# Substitutions in an antibody Fv against a DUF2187 protein

Our target is a DUF2187 domain-containing protein from Bacillales: MGKVNPDQNQAHFGDIVQFERDGIVLEGKVLPSSCQNSVIVDLTIMDNFEQLELEHERTVVNHKNYQIVS

The starting Fv, with heavy (H:) and light (L:) chains each numbered sequentially: VH: QVQLVESGPEMRKPGESLKISCKTSGYSFTSAYYAWVRQLPGKGLQWMGIIYPSNGHTRYHPSVQGHVTMSTDSSLTTAYLQWSSLKASDTGIYYCARRESRGEGGIALESWGQGTLVTVSS VL: DIQLTQSPDSLAVSLGERATINCKSSQSLLEPDIGGADLAWYQHKSGQPPKLLFFWTSTRASGVSDRFSGSGSGTDFTLTIDNLQAEDVALYYCQHSHKGIRNFGQGTKLEIK

In silico complex, binder last:
Amino acid sequence: MGKVNPDQNQAHFGDIVQFERDGIVLEGKVLPSSCQNSVIVDLTIMDNFEQLELEHERTVVNHKNYQIVS
Amino acid sequence: QVQLVESGPEMRKPGESLKISCKTSGYSFTSAYYAWVRQLPGKGLQWMGIIYPSNGHTRYHPSVQGHVTMSTDSSLTTAYLQWSSLKASDTGIYYCARRESRGEGGIALESWGQGTLVTVSS
Amino acid sequence: DIQLTQSPDSLAVSLGERATINCKSSQSLLEPDIGGADLAWYQHKSGQPPKLLFFWTSTRASGVSDRFSGSGSGTDFTLTIDNLQAEDVALYYCQHSHKGIRNFGQGTKLEIK
Repeated sequence: MGKVNPDQNQAHFGDIVQFERDGIVLEGKVLPSSCQNSVIVDLTIMDNFEQLELEHERTVVNHKNYQIVS
Repeated sequence: QVQLVESGPEMRKPGESLKISCKTSGYSFTSAYYAWVRQLPGKGLQWMGIIYPSNGHTRYHPSVQGHVTMSTDSSLTTAYLQWSSLKASDTGIYYCARRESRGEGGIALESWGQGTLVTVSS
Repeated sequence: DIQLTQSPDSLAVSLGERATINCKSSQSLLEPDIGGADLAWYQHKSGQPPKLLFFWTSTRASGVSDRFSGSGSGTDFTLTIDNLQAEDVALYYCQHSHKGIRNFGQGTKLEIK
């Protein structure tokens, strides 16, 4: 289990971010978007994505809620 | 390059068992998910389920849950689909397919076997 | 359960013309706060395994001709083939994945007129 410490830095296309959703730490790759103060992330980069049975492959995460990890 | 080679055509009677295989080569067997997709006569494609050799995680489509079993043997780099009791309605072509567990193509099935014809008749 | 219904079931189109295949879902596939949907298209030619054409509605898979395009949102999705070629004769399927379960449409047969 990773600890998510949001850094409020804006991530860019291609960055990997971590964030918490419903008590689960998720990881996603930032996709191109025009969203302000948020990023759209591809959750399918997680090798356990199929096992999580998430509703959607992509989601929006506010800059206040994620940490850039690469 | 990933190659998926399925076992040859099978003929069976209703009630008999069967295990078909999908031999892989070219990349790590445990770095991918393996799916089975079938086409029954006069019907379209039907996704049957998926298995992850790395930890054995298996998910079946509800329409085949309890009727088939998927398994893998990592030492043989092979995925399997099996029935303990075939029905005539199982007649069709069975494809294995592969997706990278961390691929950039989402969860799409990018590599496919040539298909195995299974014929079940009296 | 999300059902996908394709239309037409079959169509014949002249060489060089445009083929249009529609896929309609029983529920909106639209992700809140994100445009687009988790919808894929596959081509299945006689005697060959299926081939991925698009995922995430409009993202082209490797090796797919730019004559093909995918579009749509909500419940209505379209595969378009411009400048139809003989090698495009095939069955075409849309496919959606929801909570790890994948469902295909019933398929559309494309022929040369």

Every structure and binding change here is a computational prediction rather than an observation.

## Trial 1: L:Asp33Ile + L:Ile34Phe

If we test L:Asp33Ile + L:Ile34Phe, predicted binding comes out far behind our template, the best design so far, which for now is the starting Fv.

Both positions sit in CDR-L1. L:Asp33 rests against target Val60, and L:Ile34 against Ile40, Arg58, Thr59 and Val60 (unprefixed residues are always the target's). The variant has no reliable placement on the target. Perhaps an aromatic ring is too bulky for that patch, but we cannot separate the two substitutions.

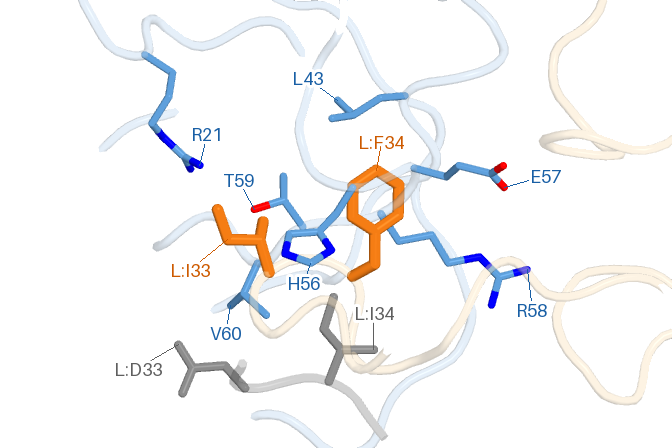
L:Ile34Phe + L:Asp33Ile overlaid on the template's pose near Arg58, Thr59 and Val60, with old side chains gray, new ones orange and target residues blue. Each close-up shows one of several predicted models, with close polar atoms joined by dashes; the text goes by what most predictions agree on, which may be fewer bonds.

## Trial 2: H:Glu104Asp + H:Ile107Thr + L:Lys99Arg

H:Glu104Asp + H:Ile107Thr + L:Lys99Arg gives a large loss in predicted affinity.

In CDR-H3 of the template, H:Glu104 forms a salt bridge with Lys29, and H:Ile107 touches Thr44, Phe49 and Glu57. In CDR-L3, L:Lys99 pairs with Glu55. The substitutions preserve charge while altering reach and shape, yet no convincing complex emerges, so the cause stays open.

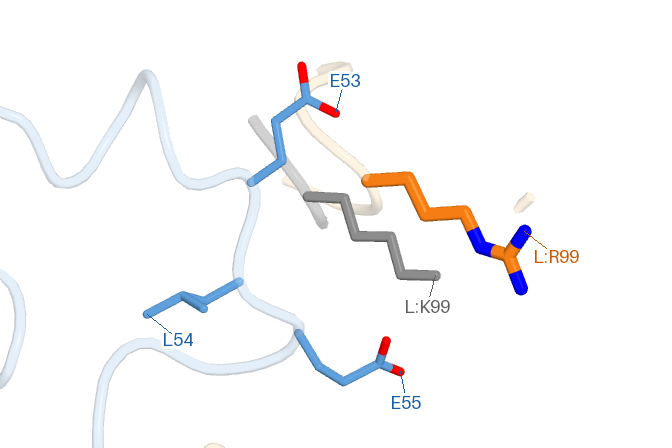
L:Lys99Arg overlaid on the template's pose beside Glu53, Leu54 and Glu55.

## Trial 3: L:Asp33Glu + L:Ile34Val

With L:Asp33Glu + L:Ile34Val included, the binder is predicted to outbind the template.

The longer L:Glu33 still touches Val60, while the smaller L:Val34 gives up Val60 and keeps Ile40, Arg58 and Thr59. Elsewhere, H:Ile107 and L:Asp38 gain hydrogen bonds to Glu57, L:Trp56 meets target Leu31, and H:Ser101 leaves Asp47. Trimming position 34 may let the loops settle more comfortably. This pair goes forward in our new template.

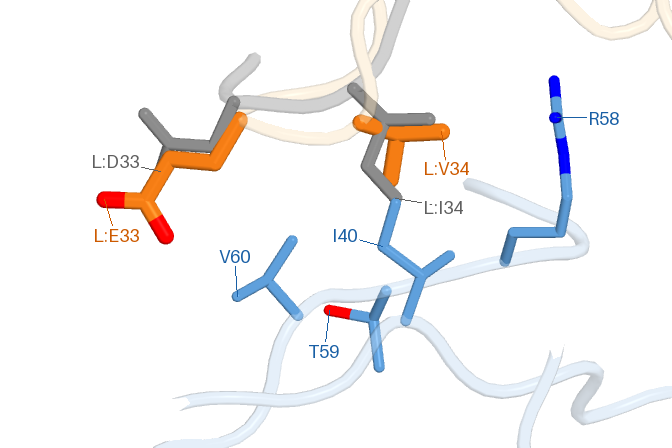
L:Ile34Val + L:Asp33Glu beside Ile40, Arg58, Thr59 and Val60.

## Trial 4: H:Tyr52Phe + L:Asp38Ser

Against the template, H:Tyr52Phe + L:Asp38Ser loses heavily on predicted affinity.

H:Tyr52, in CDR-H2, only grazes Asp47 and Gln51. L:Asp38, in CDR-L1, lies against Glu57 and hydrogen-bonds to its backbone. You might expect removing one of two neighboring negative charges to help, but the variant finds no dependable pose. That backbone bond may outweigh the repulsion, or the tyrosine hydroxyl may matter.

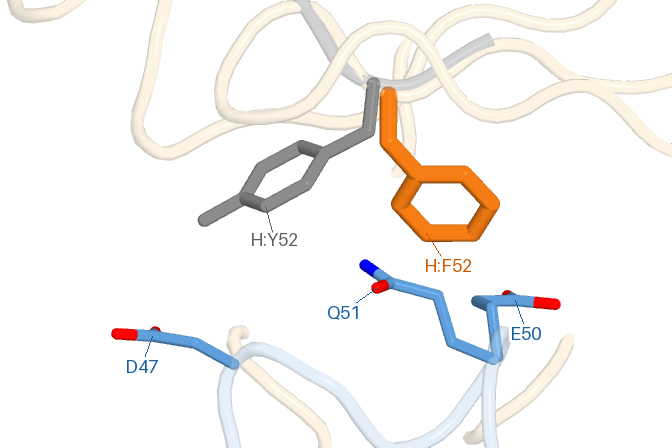
H:Tyr52Phe overlaid on the template's pose near Asp47, Glu50 and Gln51.

## Trial 5: H:Arg99Asn + L:Gly36Asp

Carrying H:Arg99Asn + L:Gly36Asp, the binder is badly impaired in modelled binding.

H:Arg99 reaches from CDR-H3 to form a salt bridge with Glu50 and a hydrogen bond with the Thr44 backbone. Asparagine has neither that charge nor that length. L:Gly36 just brushes Arg58, and adding a side chain could strain CDR-L1. With no trustworthy complex to inspect, either explanation remains possible.

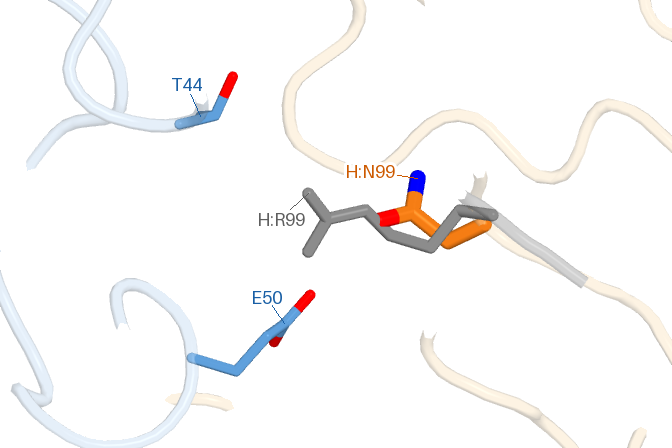
H:Arg99Asn overlaid on the template's pose near Thr44 and Glu50.

## Trial 6: L:Glu33Ser + L:Gly36Asn + L:Asp38Glu

Once we introduce L:Glu33Ser + L:Gly36Asn + L:Asp38Glu, binding is expected to fall far below the template's.

These CDR-L1 positions face Val60, Arg58 and Glu57, respectively. The model cannot place this variant with confidence. Lengthening the acid at 38 could disturb its backbone hydrogen bond while leaving the repulsion, though the loop also loses its glycine and the long side chain at 33.

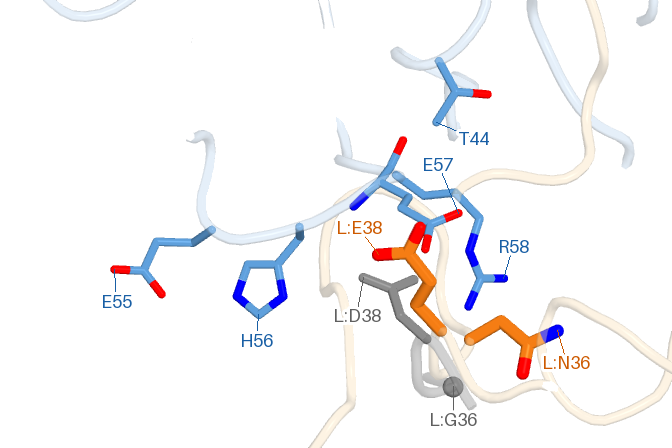
L:Asp38Glu + L:Gly36Asn overlaid on the template's pose near His56, Glu57 and Arg58.

## Trial 7: H:Ser54Lys + H:Ile107Ser + L:Glu31Asn

If we try H:Ser54Lys + H:Ile107Ser + L:Glu31Asn, predicted binding comes out ahead of the template.

H:Ser54, in CDR-H2, has no lasting contact, whereas lysine reaches Asp47 and forms a salt bridge, a natural fit for this acidic loop. H:Ser107 gives up isoleucine's packing, keeps its backbone bond to Glu57 and adds a side-chain hydrogen bond there. In CDR-L1, L:Asn31 stays against His56 and trades the glutamate's salt bridge with Arg58 for a hydrogen bond to that residue's backbone.

H:Tyr33 and H:Asn55 also gain bonds to the backbone of Met46 and Asp47, respectively, while L:Lys99 loses its salt bridge. We cannot credit any single substitution, and all three enter the template.

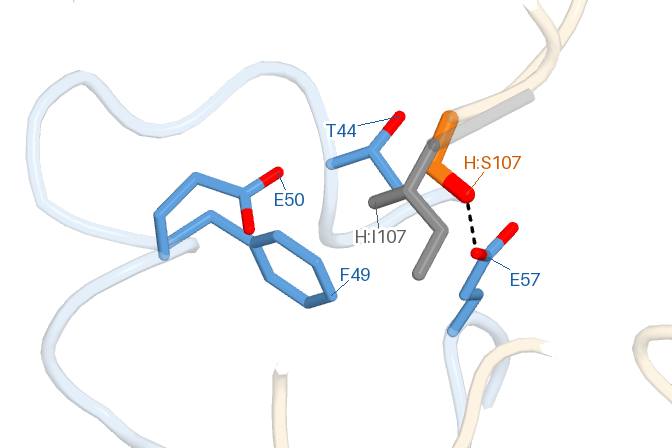
H:Ile107Ser among Thr44, Phe49, Glu50 and Glu57.

## Trial 8: L:Gly36Ile + L:Asp38Ile + L:Arg102Lys

L:Gly36Ile + L:Asp38Ile + L:Arg102Lys brings a steep loss in predicted affinity.

L:Ile36, like the glycine, hardly reaches Arg58. L:Ile38 lies against His56 and Glu57 but loses the backbone hydrogen bond. In CDR-L3, the shorter L:Lys102 fails to keep arginine's salt bridge with Glu50, and L:Glu33 also slips off Thr59 and Val60. The added hydrophobic contact apparently cannot compensate.

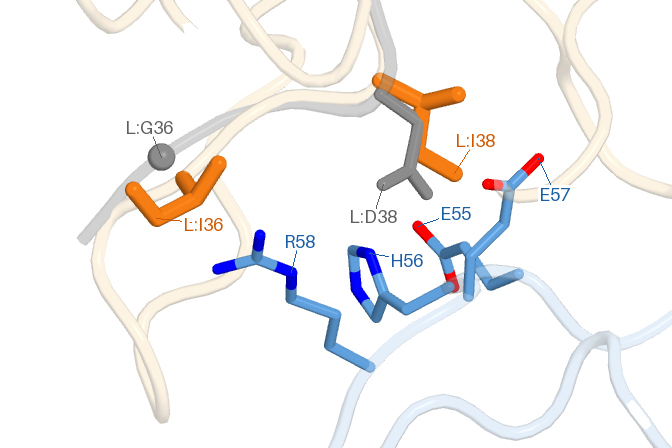
L:Asp38Ile + L:Gly36Ile beside Glu55, His56, Glu57 and Arg58.

## Trial 9: H:Arg99Gln + L:Lys99Asn

As long as H:Arg99Gln + L:Lys99Asn is included, the binder is predicted to underperform the template by a wide margin.

H:Arg99 holds Glu50 and Thr44, while L:Lys99 lies along Glu53 and Glu55 and bonds backbone to backbone with Leu54. We remove two positive charges facing an acidic surface, and no credible pose remains. Lost charge complementarity is a plausible reason, consistent with trial 5.

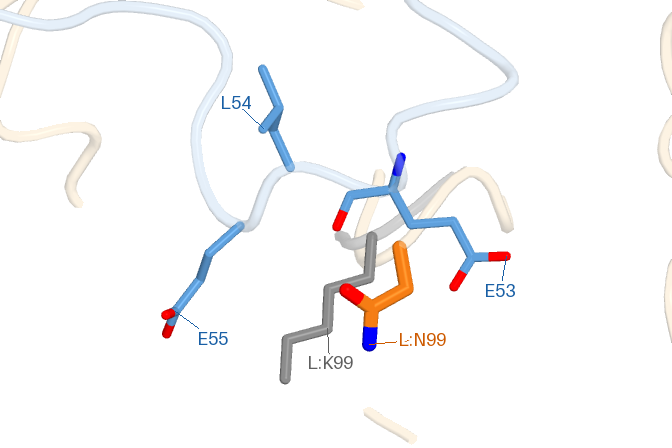
L:Lys99Asn overlaid on the template's pose beside Glu53, Leu54 and Glu55.

## Trial 10: H:Ser107Phe + L:Leu29Phe + L:His98Gly

Against the template, H:Ser107Phe + L:Leu29Phe + L:His98Gly roughly ties on predicted affinity.

H:Phe107 exchanges serine's side-chain hydrogen bond for packing against Thr44, Phe49 and Glu50, keeping the backbone bond to Glu57. Both light-chain positions are marginal contacts before and after. Glu50 gains a salt bridge from H:Arg59 but loses packing from H:Tyr33 and H:Ile50. The exchanges seem to cancel, and we keep the template.

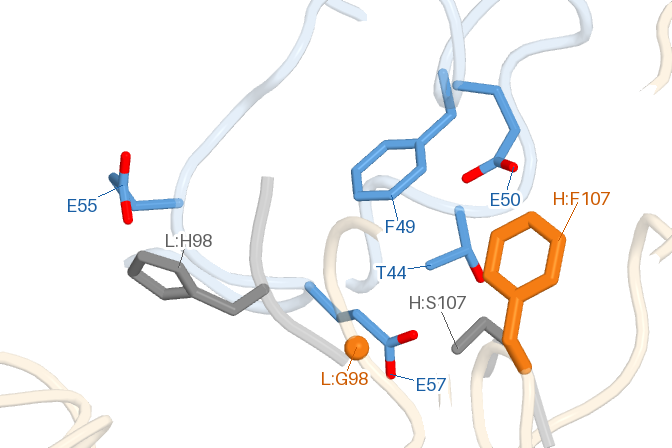
H:Ser107Phe + L:His98Gly with Thr44, Phe49, Glu50, Glu55 and Glu57.

## Trial 11: H:Tyr52Leu + L:Leu30Ile

Carrying H:Tyr52Leu + L:Leu30Ile, the binder is strongly impaired in computed binding.

In this template H:Tyr52 both touches and hydrogen-bonds to Asp47. Leucine keeps only the touch, and H:Asn55 loses its bond to the Asp47 backbone too. That suggests the polar grip here matters. But position 30, though it scarcely contacts His56 in either form, could affect the shape of CDR-L1, where L:Glu33 leaves Val60.

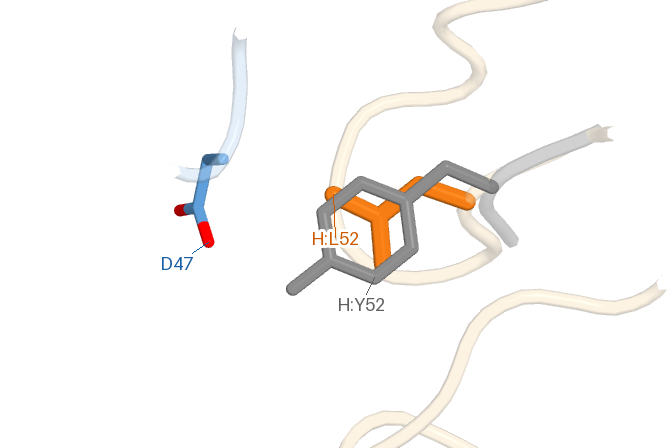
H:Tyr52Leu beside Asp47.

## Trial 12: H:Ser107Val + L:Glu33Leu

With H:Ser107Val + L:Glu33Leu in place, binding is expected to stay about level with the template's.

H:Val107 replaces the side-chain hydrogen bond with packing against Thr44, Phe49 and Glu57, and the backbone bond survives. L:Leu33 keeps Val60 but loses the glutamate's packing and hydrogen bond at Thr59. H:Glu104 also loses its salt bridge with Lys29. Hydrophobic contact may offset these losses, but the template stays.

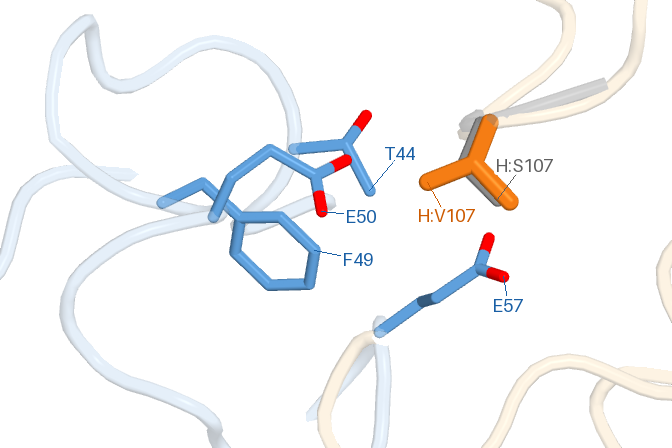
H:Ser107Val among Thr44, Phe49, Glu50 and Glu57.

## Trial 13: H:Ser107Ile + L:Leu30Tyr

If we test H:Ser107Ile + L:Leu30Tyr, predicted binding comes out far behind the template.

H:Ile107 retains only the backbone bond to Glu57, without recovering its earlier packing. L:Tyr30 remains on the fringe of His56, while L:Trp56, in CDR-L2, loses contact with target Leu31 and Asp42. Since isoleucine serves at 107 in earlier templates, suspicion falls on the bulky tyrosine reshaping the light-chain loops, although nothing isolates it.

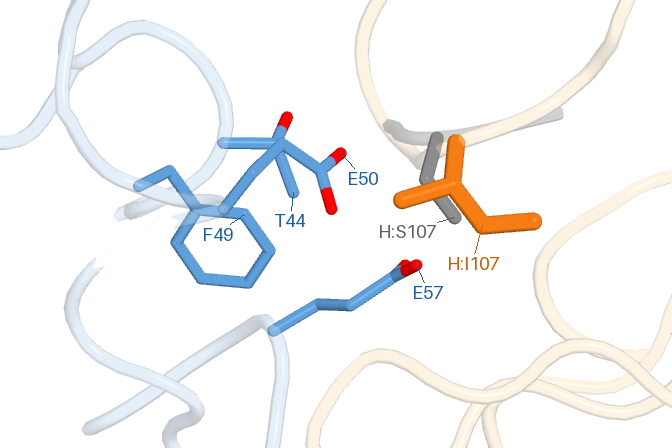
H:Ser107Ile among Thr44, Phe49, Glu50 and Glu57.

## Trial 14: H:Ser107Gly + L:Glu33Phe

H:Ser107Gly + L:Glu33Phe gives approximate parity in predicted affinity.

Even without a side chain, H:Gly107 keeps the backbone bond to Glu57. L:Phe33 covers Thr59 and Val60 without the glutamate's hydrogen bond. L:Lys99 regains its salt bridge with Glu55, while H:Glu104 loses its own with Lys29. Neither replaced side chain appears essential, and the template is unchanged.

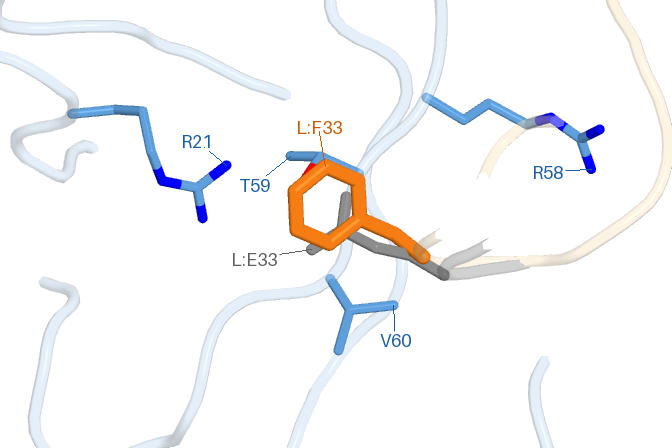
L:Glu33Phe near Arg21, Arg58, Thr59 and Val60.

## Trial 15: H:Ser107Arg + L:Ala37Trp + L:Trp56Gln

With H:Ser107Arg + L:Ala37Trp + L:Trp56Gln included, the binder is predicted to fall far short of the template.

L:Trp56 spreads across target Leu31, Asp42 and Arg58 and hydrogen-bonds to Glu57, a broad surface that glutamine is unlikely to replace. Meanwhile, large residues take over from H:Ser107 at Glu57 and L:Ala37 at the edge of Arg58. No reliable complex forms in the model, so lost packing and crowding are both candidates.

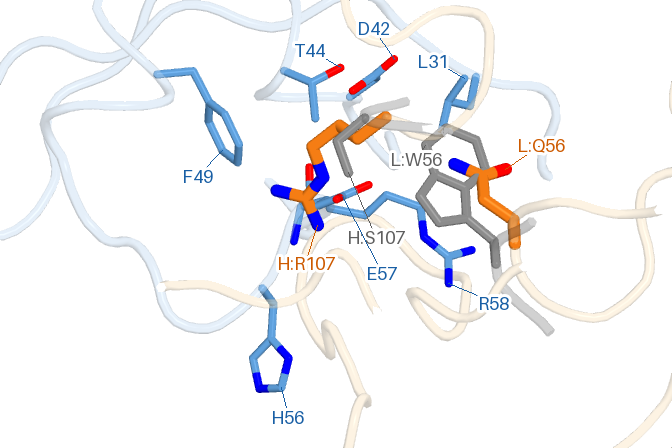
H:Ser107Arg + L:Trp56Gln overlaid on the template's pose near target Leu31, Asp42, Thr44, Phe49, Glu57 and Arg58.

## What this target wants

Our best design is the template from trial 7, carrying H:Ser54Lys + H:Ile107Ser + L:Glu31Asn + L:Asp33Glu + L:Ile34Val. It is predicted to bind far better than the starting Fv, with a confidently modelled interface.

Its sequence: VH: QVQLVESGPEMRKPGESLKISCKTSGYSFTSAYYAWVRQLPGKGLQWMGIIYPKNGHTRYHPSVQGHVTMSTDSSLTTAYLQWSSLKASDTGIYYCARRESRGEGGSALESWGQGTLVTVSS VL: DIQLTQSPDSLAVSLGERATINCKSSQSLLNPEVGGADLAWYQHKSGQPPKLLFFWTSTRASGVSDRFSGSGSGTDFTLTIDNLQAEDVALYYCQHSHKGIRNFGQGTKLEIK

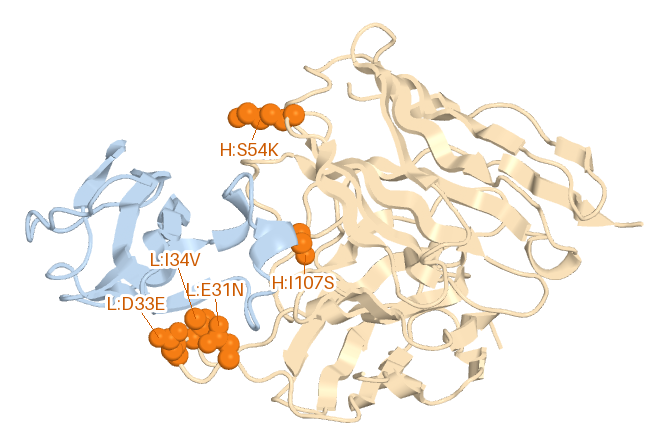
The final complex, with the target pale blue, the binder pale orange and side chains that differ from the start as orange spheres.

The predictions favor long, positive side chains facing the target's acids: H:Lys54 at Asp47, H:Arg99 and L:Arg102 at Glu50, H:Arg59 at Glu53, and H:Arg102 at Glu27. They also favor hydrogen bonds around Met46 and Asp47, from H:Tyr33, H:Tyr52 and H:Asn55, and around Glu57 and Arg58, from L:Asp38, L:Asn31 and the backbone of H:107. For packing, they favor a compact L:Val34 against Ile40 and Arg58, with the broad ring of L:Trp56 nearby.

There is latitude at H:107, where phenylalanine, valine and glycine all appear in variants predicted to match the template, and at L:33, where leucine and phenylalanine do. The salt bridge from H:Glu104 to Lys29 also seems dispensable.

The predictions argue against neutralizing H:Arg99, enlarging L:34, or replacing H:Tyr52, L:Leu30, L:Gly36, L:Asp38, L:Trp56 or L:Arg102. Swaps that keep a charge but change its reach also deserve care. Each of these warnings comes from combined substitutions, so none is pinned to one residue alone.